The starting design is a 78-residue minibinder with two helices, modelled against a bacterial DUF411 domain-containing protein.

Target sequence: MKRRFFTTKFLAAGLVTTSMVLTSCASNLKPQAQTVSSTSTHSATHKLTVFRTPTCVCCGQWIDRMEAAGFQIKDEITENVEAIKQQYGVPAEMYSCHTTIAAGYVIEGHIPAEDVQRLLDEKPGIKGIVVPGMPIGSPGMESGNRVEPYTVFTLLEDGTTGIFAEHS

Starting binder sequence: DERERRRRLFRHYLRKFNEAKQDKKNLQAELVTVIQLIESEGATDDLIDAKKSVILQIAFAQEQMNFYAGMMEHVLNQ

Predicted structure:
């Protein structure tokens, strides 16, 4: 096994600054009467309901990645995640360790946050998206720099699959 | 046909289980190496972080083994 220690030191070379003359023409012509625009169209907050067993460590790591990406998580600890998979028609050969429901979609497994976001923004006419198993390097399964190639599959209403995204 | 599909799935899960088992063994050896470096060079922040990372990766490999063992059992039970 090759050494995996991160030996990169950041040597921030001190930058010699050419101080620009800061013209203190502050824009003080107008006190800011702030109408705070509270419309957050660039950052839609989506709620993910995650079903997982109480002992799944990688599920917790995936949840952490989704929270860091701005999703709201409802963590549903259950011994019967399979019942949820069956309810949403996830084929047994495509099972992962956890199952997430969001806006009526099933999101099976360690799916990258950008793919979850794209699903929920585009709202395609599919049942959901799936990453079978637990590929090394997928979100919540990080193993140094090692990444297994994996596919995010679409799951269609008739049980057939296609490609939503590919990662390597 | 169905019996053959179940055989292919079983072999796939067995392969994934054995890969995770080997990963766990390799990571356990890596953990020994990190511990030896801590003993010789001291517990720097980088070495402490490497140790934590390797321990977490061992947990992932164990979870893969548990998952694929369960999937093999699922295939055998239908």
């Amino acid at each position: 096994m090759k050494r995996r220690f991160f030996t990169t030191k950041f040597l921030a070379a001190g930058l010699v600054t050419t101080s620009m003359v800061l013209t203190s023409c502050a824009s003080n012509l107008k006190p800011q009467a702030q109408t705070v625009s509270s419309t957050s169209t660039h950052s839609a907050t989506h709620k993910l309901t995650v079903f997982r067993t109480p002992t799944c460590v990688c599920c917790g790591q995936w949840i952490d990645r989704m929270e860091a990406a701005g999703f709201q998580i409802k963590d549903e600890i259950t011994e019967n995640v399979e019942a949820i998979k069956q309810q949403y028609g996830v084929p047994a050969e495509m099972y992962s360790c956890h199952t997430t429901i969001a806006a009526g979609y099933v999101i099976e497994g360690h799916i990258p946050a950008e793919d979850v976001q794209r699903l929920l923004d585009e709202k395609p006419g599919i049942k959901g998206i799936v990453v079978p198993g637990m590929p090394i390097g997928s979100p919540g399964m990080e193993s140094g720099n090692r990444v297994e190639p994996y596919t995010v599959f679409t799951l269609l209403e008739d049980g057939t699959t296609g490609i939503f995204a590919e990662h390597s | 046909d169905e019996r053959e599909r179940r055989r292919r799935l079983f072999r796939h899960y067995l392969r994934k289980f054995n890969e995770a088992k080997q990963d766990k063994k390799n990571l356990q050896a890596e953990l020994v190496t990190v511990i030896q470096l801590i003993e010789s060079e001291g517990a720097t922040d980088d070495l402490i972080d490497a140790k934590k990372s390797v321990i977490l990766q061992i947990a992932f490999a164990q979870e893969q083994m548990n998952f694929y063992a369960g999937m093999m059992e699922h295939v055998l039970n239908q």

On the binder's second helix, Gln57 hydrogen-bonds to target Ser143, and Phe60 lies against target Cys58, Gln61, Gly140 and Met141. Binder Glu63 and Gln64 hydrogen-bond to the target's backbone, while Phe67 and Met71 meet the loop containing target Tyr95. On the first helix, binder Leu9 touches target Glu93, Lys16 and Asp23 form salt bridges with target Glu148 and Arg146, respectively, and Glu19 sits near the like-charged Glu148.

All structures and effects on binding described here are computed, and none has been tested by experiment. Each mutant is compared with the working design, the best sequence up to that point.

## Mutant 1: Glu73 to Ile

With binder Glu73 changed to Ile, the mutant outperforms the starting design in silico. Neither side chain keeps a steady contact with the target from this second-helix position, so the contacts do not explain the gain. Ile73 is carried into the working design.

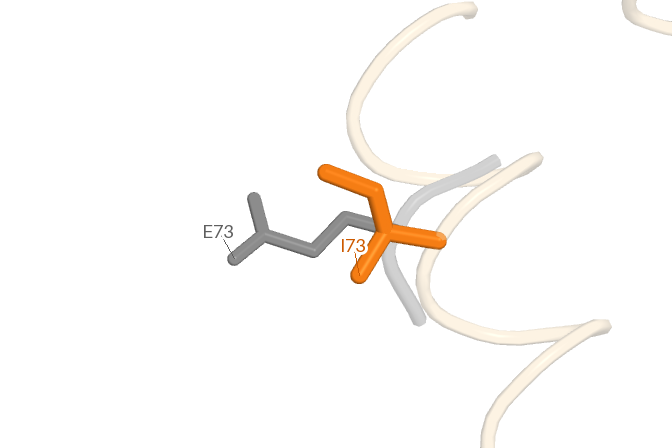
Glu73 to Ile, with no target residue near enough to draw; in the close-ups the old side chain is gray, the new one orange and target residues blue. Here and below, any dashes link polar atoms that lie close in one sampled model; only those that persist from model to model count as bonds in the text.

## Mutant 2: Met71 to Val

Changing binder Met71 to Val makes the modelled interface deteriorate. Methionine rests against target Tyr95, whereas valine only grazes it, and the binder shifts position. The short, branched side chain probably cannot reproduce the fit of the long, flexible one against the tyrosine. Met71 stays.

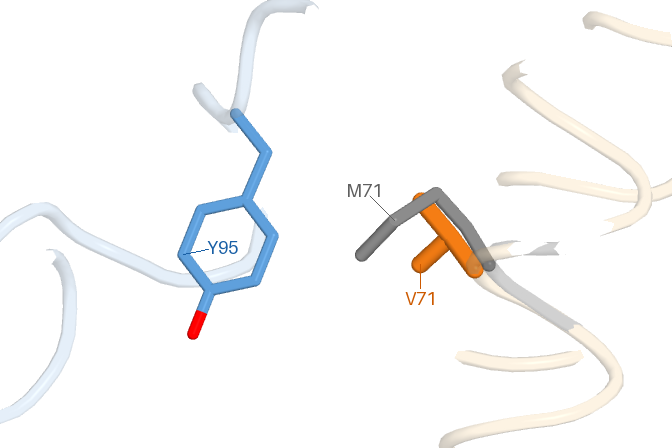
Met71 to Val beside target Tyr95, with the old binder laid onto the new pose.

## Mutant 3: Val32 to Ala

Replacing binder Val32 with Ala leaves the predicted binding about the same. This first-helix position has no lasting contact with the target in either form, so trimming the side chain removes nothing evident from the interface. The working design keeps Val32.

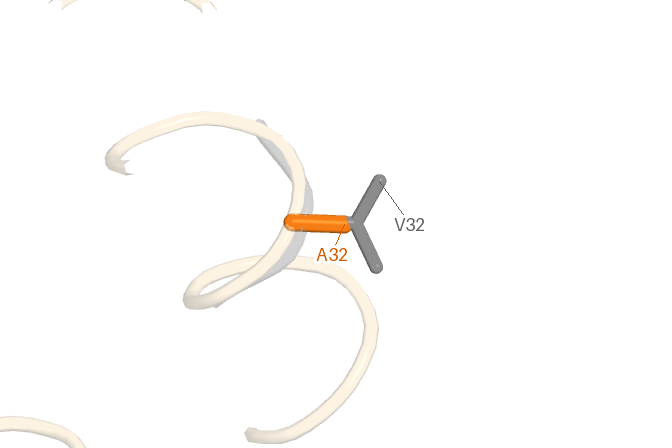
Val32 to Ala, with no target residue close enough to be drawn.

## Mutant 4: Ala69 to Ser

The binder with Ala69 changed to Ser performs on a par with the working design in silico. Serine adds a hydroxyl group to the second helix but, like alanine, finds no steady partner on the target. The replacement is not kept.

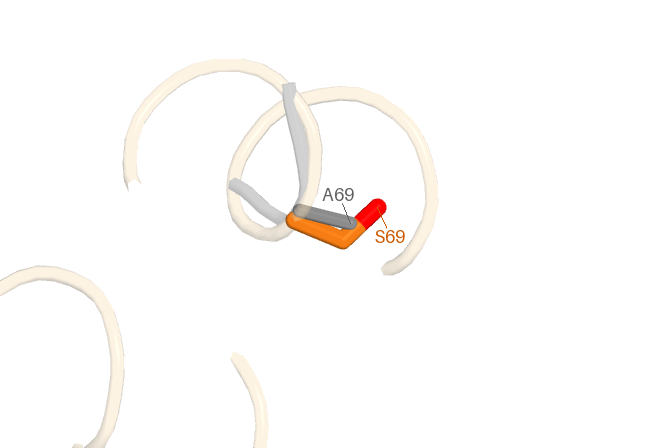
Ala69 to Ser, with no target residue in drawing range.

## Mutant 5: Met71 to Phe

Binder Met71 to Phe gives a mutant that is far less likely to bind, by the model. Phenylalanine lies against target Tyr95 just as methionine does, so simple loss of contact cannot account for the drop. Taken with the valine result, this suggests that the site depends on methionine's shape and flexibility, which neither a short branch nor a rigid ring supplies. Met71 is retained.

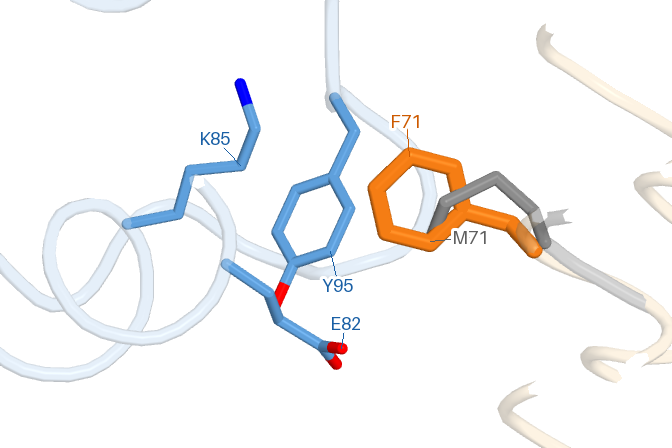
Met71 to Phe among target Glu82, Lys85 and Tyr95, with the old binder laid onto the new pose.

## Mutant 6: Leu56 to Phe

When binder Leu56 becomes Phe, the modelled interface deteriorates sharply. From the second helix, leucine brushes target Val57 and Gln61; phenylalanine brushes only Gln61, and the binder settles differently. Such light contacts hardly explain so large a loss, though the shift suggests that the bulkier ring is difficult to accommodate. Leu56 remains.

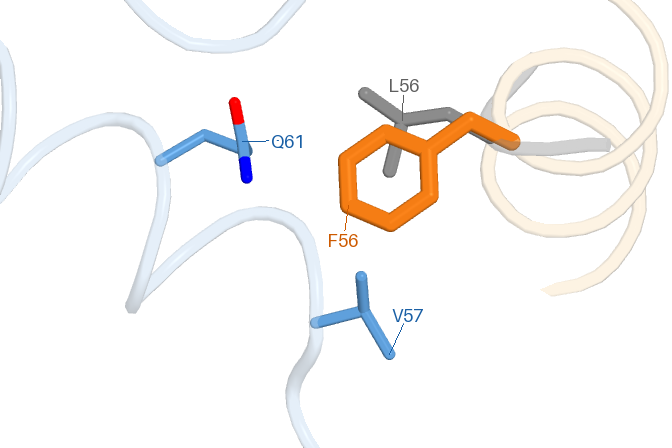
Leu56 to Phe beside target Val57 and Gln61.

## Mutant 7: Glu63 to Leu

With binder Glu63 replaced by Leu, the mutant underperforms in silico. Glutamate lies against target Cys56 and Val57 and hydrogen-bonds to the backbone of Val57 and Cys58, where a loop leads into a helix. Leucine touches target Cys58 and Met134 but has no side-chain atoms that can form those bonds, which probably accounts for the decline.

The binder also moves. Its Lys16 loses the salt bridge to target Glu148, its Gln57 loses the hydrogen bond to Ser143, and its Phe60 trades contact with Cys58 for Ser143. New contacts from binder Leu9 to target Ala92 and from binder His74 to target Glu82, the latter a hydrogen bond, evidently do not compensate. The replacement is dropped.

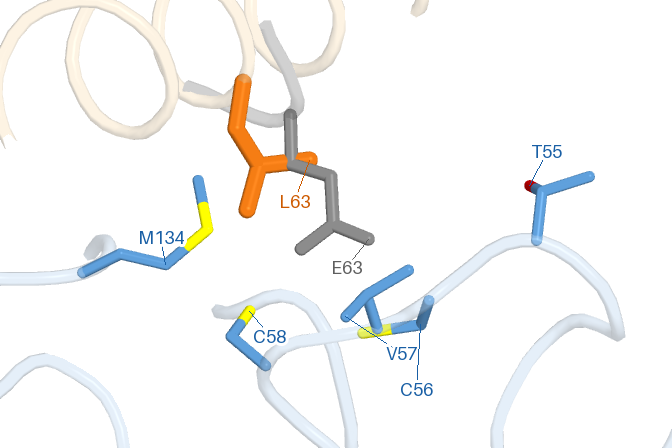
Glu63 to Leu with target Thr55, Cys56, Val57, Cys58 and Met134.

## Mutant 8: Leu9 to Ala

Shortening binder Leu9 to Ala makes no appreciable difference to predicted binding. Leucine reaches from the first helix to target Glu93, while alanine holds no steady contact. A nonpolar side chain resting against a charged residue appears to contribute little here. The working design is unchanged.

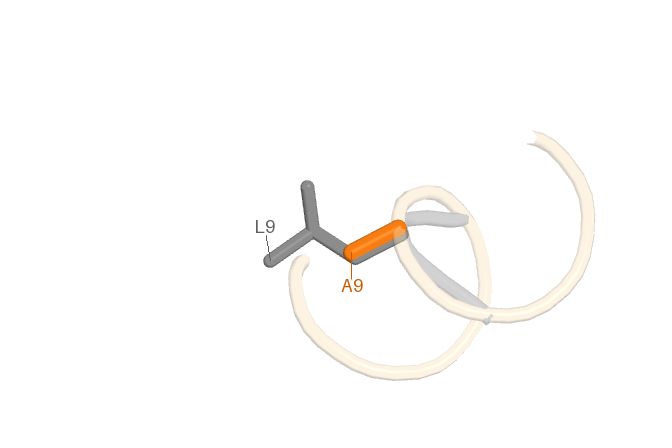
Leu9 to Ala, with the old binder laid onto the new pose and no target residue close enough to draw.

## Mutant 9: Glu63 to Asp

Changing binder Glu63 to Asp makes the mutant far more likely to bind, by the model. Aspartate preserves the hydrogen bonds to the backbone of target Val57 and Cys58, and it now sits against Cys58 as well as Cys56 and Val57. Backbone NH groups at the start of a helix are good partners for a carboxylate. Aspartate plausibly presents that group, which leucine lacks, on a shorter and less mobile side chain that fits more closely than glutamate.

Elsewhere, binder His74 gains a hydrogen bond to target Glu82, and binder Gln57 loses its bond to target Ser143. Both changes also occur in the Leu63 mutant, so they are unlikely to explain the gain alone. Asp63 joins Ile73 in the working design.

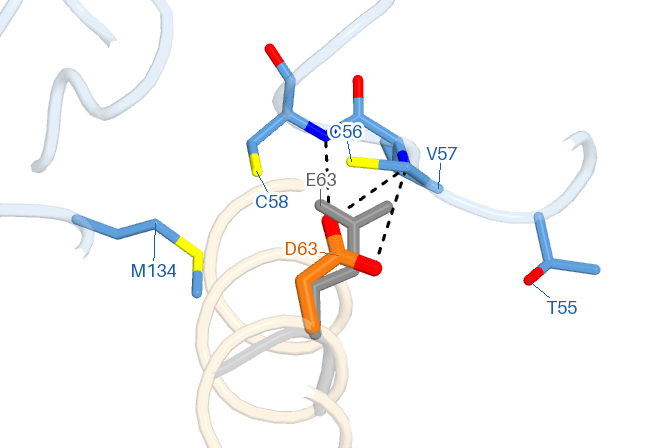
Glu63 to Asp with target Thr55, Cys56, Val57, Cys58 and Met134, the old binder laid onto the new pose.

## Mutant 10: Leu9 to Pro

Binder Leu9 to Pro yields a mutant about as likely to bind as the working design, by the model. The contact with target Glu93 disappears, as it does with alanine, again suggesting that it is dispensable. Proline tends to disrupt helices, although no penalty is apparent here. Leu9 is kept.

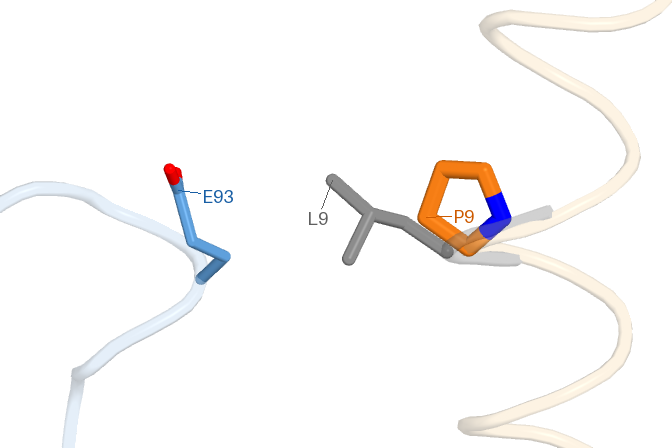
Leu9 to Pro near target Glu93.

## Mutant 11: Gln57 to Thr

The modelled interface holds steady when binder Gln57 becomes Thr. In the working design glutamine touches target Ser143 without hydrogen-bonding to it, and threonine does likewise. The smaller polar side chain seems sufficient for this loop contact but offers no advantage, so Gln57 stays.

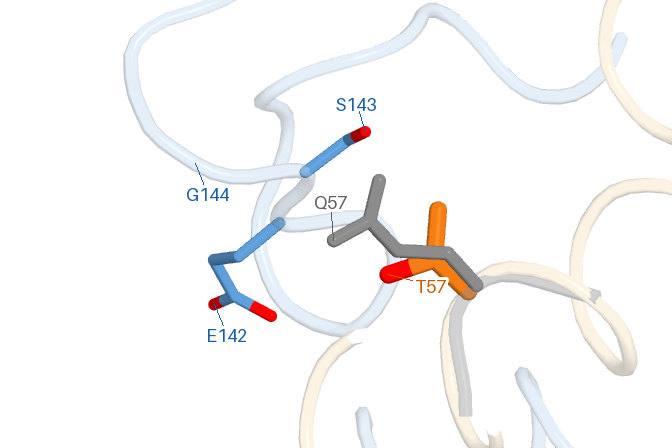
Gln57 to Thr beside target Glu142, Ser143 and Gly144.

## Mutant 12: Leu37 to Tyr

Replacing binder Leu37 with Tyr gives much the same performance in silico. Leucine, on the first helix, has no steady target contact, and tyrosine only skims Met1 at the target's N-terminus. That touch is probably too slight to matter, and the replacement is not adopted.

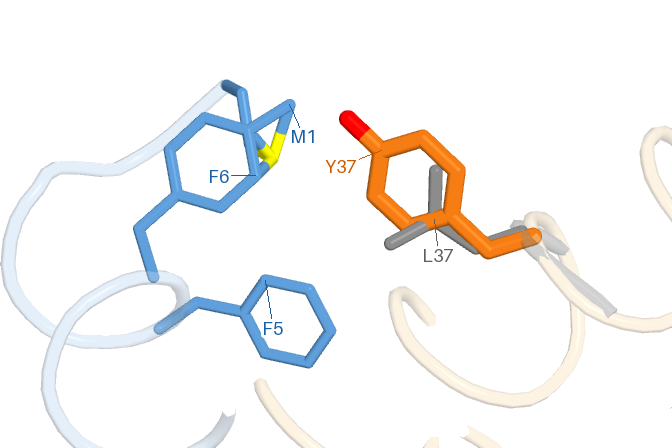
Leu37 to Tyr near target Met1, Phe5 and Phe6, with the old binder laid onto the new pose.

## Mutant 13: His74 to Arg

With binder His74 changed to Arg, predicted binding is essentially unchanged. Near the end of the second helix, histidine hydrogen-bonds to target Glu82; arginine forms a salt bridge with it and lies against both Glu82 and Tyr95. The added interactions may be offset by the cost of ordering and desolvating a long, charged side chain. His74 remains.

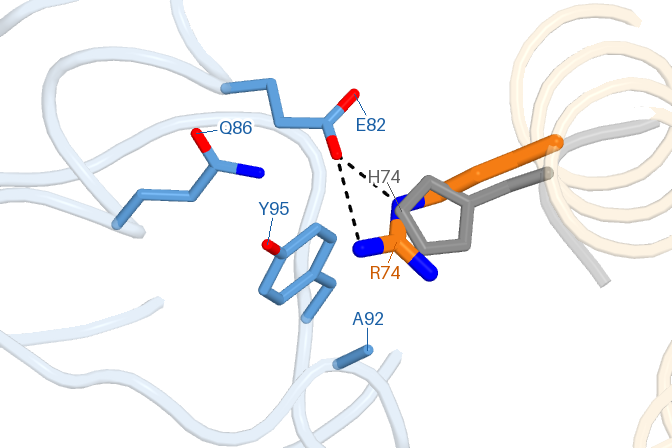
His74 to Arg with target Glu82, Gln86, Ala92 and Tyr95.

## Mutant 14: Thr33 to Tyr

Binder Thr33 to Tyr neither outperforms nor underperforms the working design in silico. Despite its greater reach, tyrosine makes no more of a lasting target contact than threonine does from this part of the first helix. Thr33 is retained.

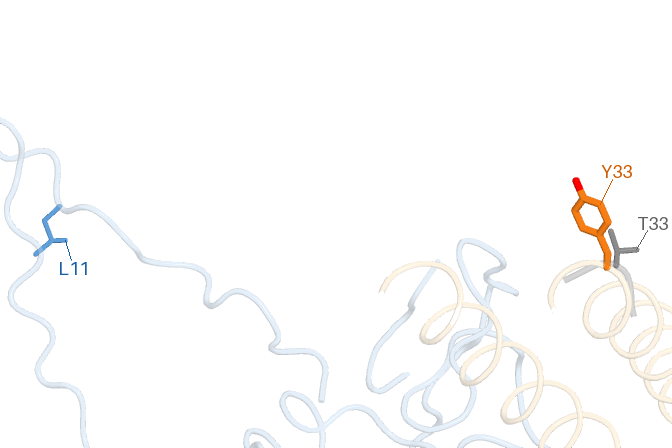
Thr33 to Tyr near target Leu11.

## Mutant 15: Phe67 to Asn

When binder Phe67 is replaced by Asn, the mutant underperforms by a wide margin in silico. Phenylalanine lies against target Tyr95, Ser96, Cys97 and Met134, whereas asparagine keeps only Ser96 and Met134. A small polar amide is probably a poor substitute for a broad nonpolar ring among these aromatic and sulfur-containing neighbours. Binder Gln57 recovers its hydrogen bond to target Ser143, without rescuing the result. Phe67 stays.

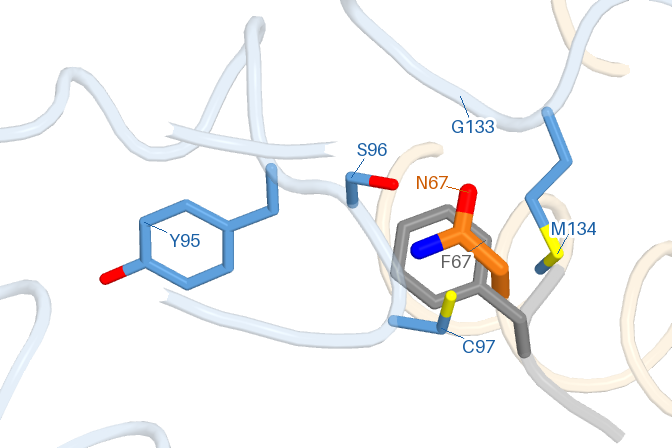
Phe67 to Asn with target Tyr95, Ser96, Cys97, Gly133 and Met134.

## The final design and the target's preferences

The best design overall carries Glu73 to Ile and Glu63 to Asp. It far outperforms the starting design in silico, and its interface is predicted with confidence.

Final binder sequence: DERERRRRLFRHYLRKFNEAKQDKKNLQAELVTVIQLIESEGATDDLIDAKKSVILQIAFAQDQMNFYAGMMIHVLNQ

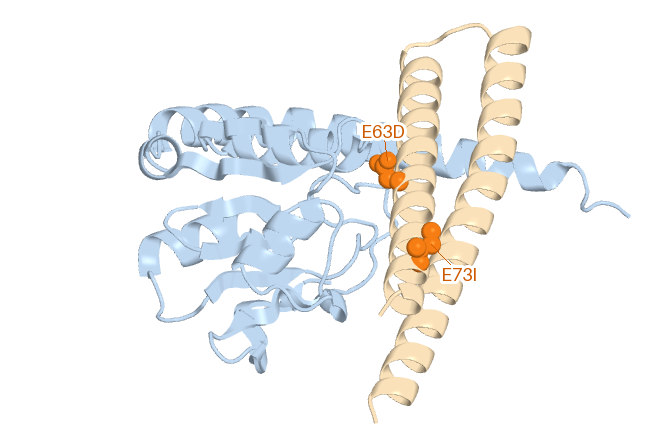
The final complex, with the target pale blue, the binder pale orange and the side chains that differ from the start shown as orange spheres.

The predictions favor an interface centred on the binder's second helix. Position 63 is best served by a short carboxylate that hydrogen-bonds to the backbone of target Val57 and Cys58. Position 67 favors an aromatic ring against target Tyr95, Cys97 and Met134, position 71 a flexible methionine against Tyr95, and position 56 leucine beside target Gln61. Ile is preferred to Glu at position 73, for reasons the contacts do not reveal.

Binder Phe60, against target Cys58, Gln61, Gly140 and Met141, and binder Gln64, bonded to the Met134 backbone, also sit centrally. Salt bridges join binder Arg5, Lys16 and Asp23 to target Glu93, Glu148 and Arg146, respectively. None of these binder residues is varied, so their importance is untested.

The replacements tried at binder positions 9, 32, 33, 37, 57, 69 and 74 make little computed difference, even when they add contacts. The predictions argue against nonpolar leucine at 63, a small polar residue at 67, valine or phenylalanine at 71, and the bulk of phenylalanine at 56.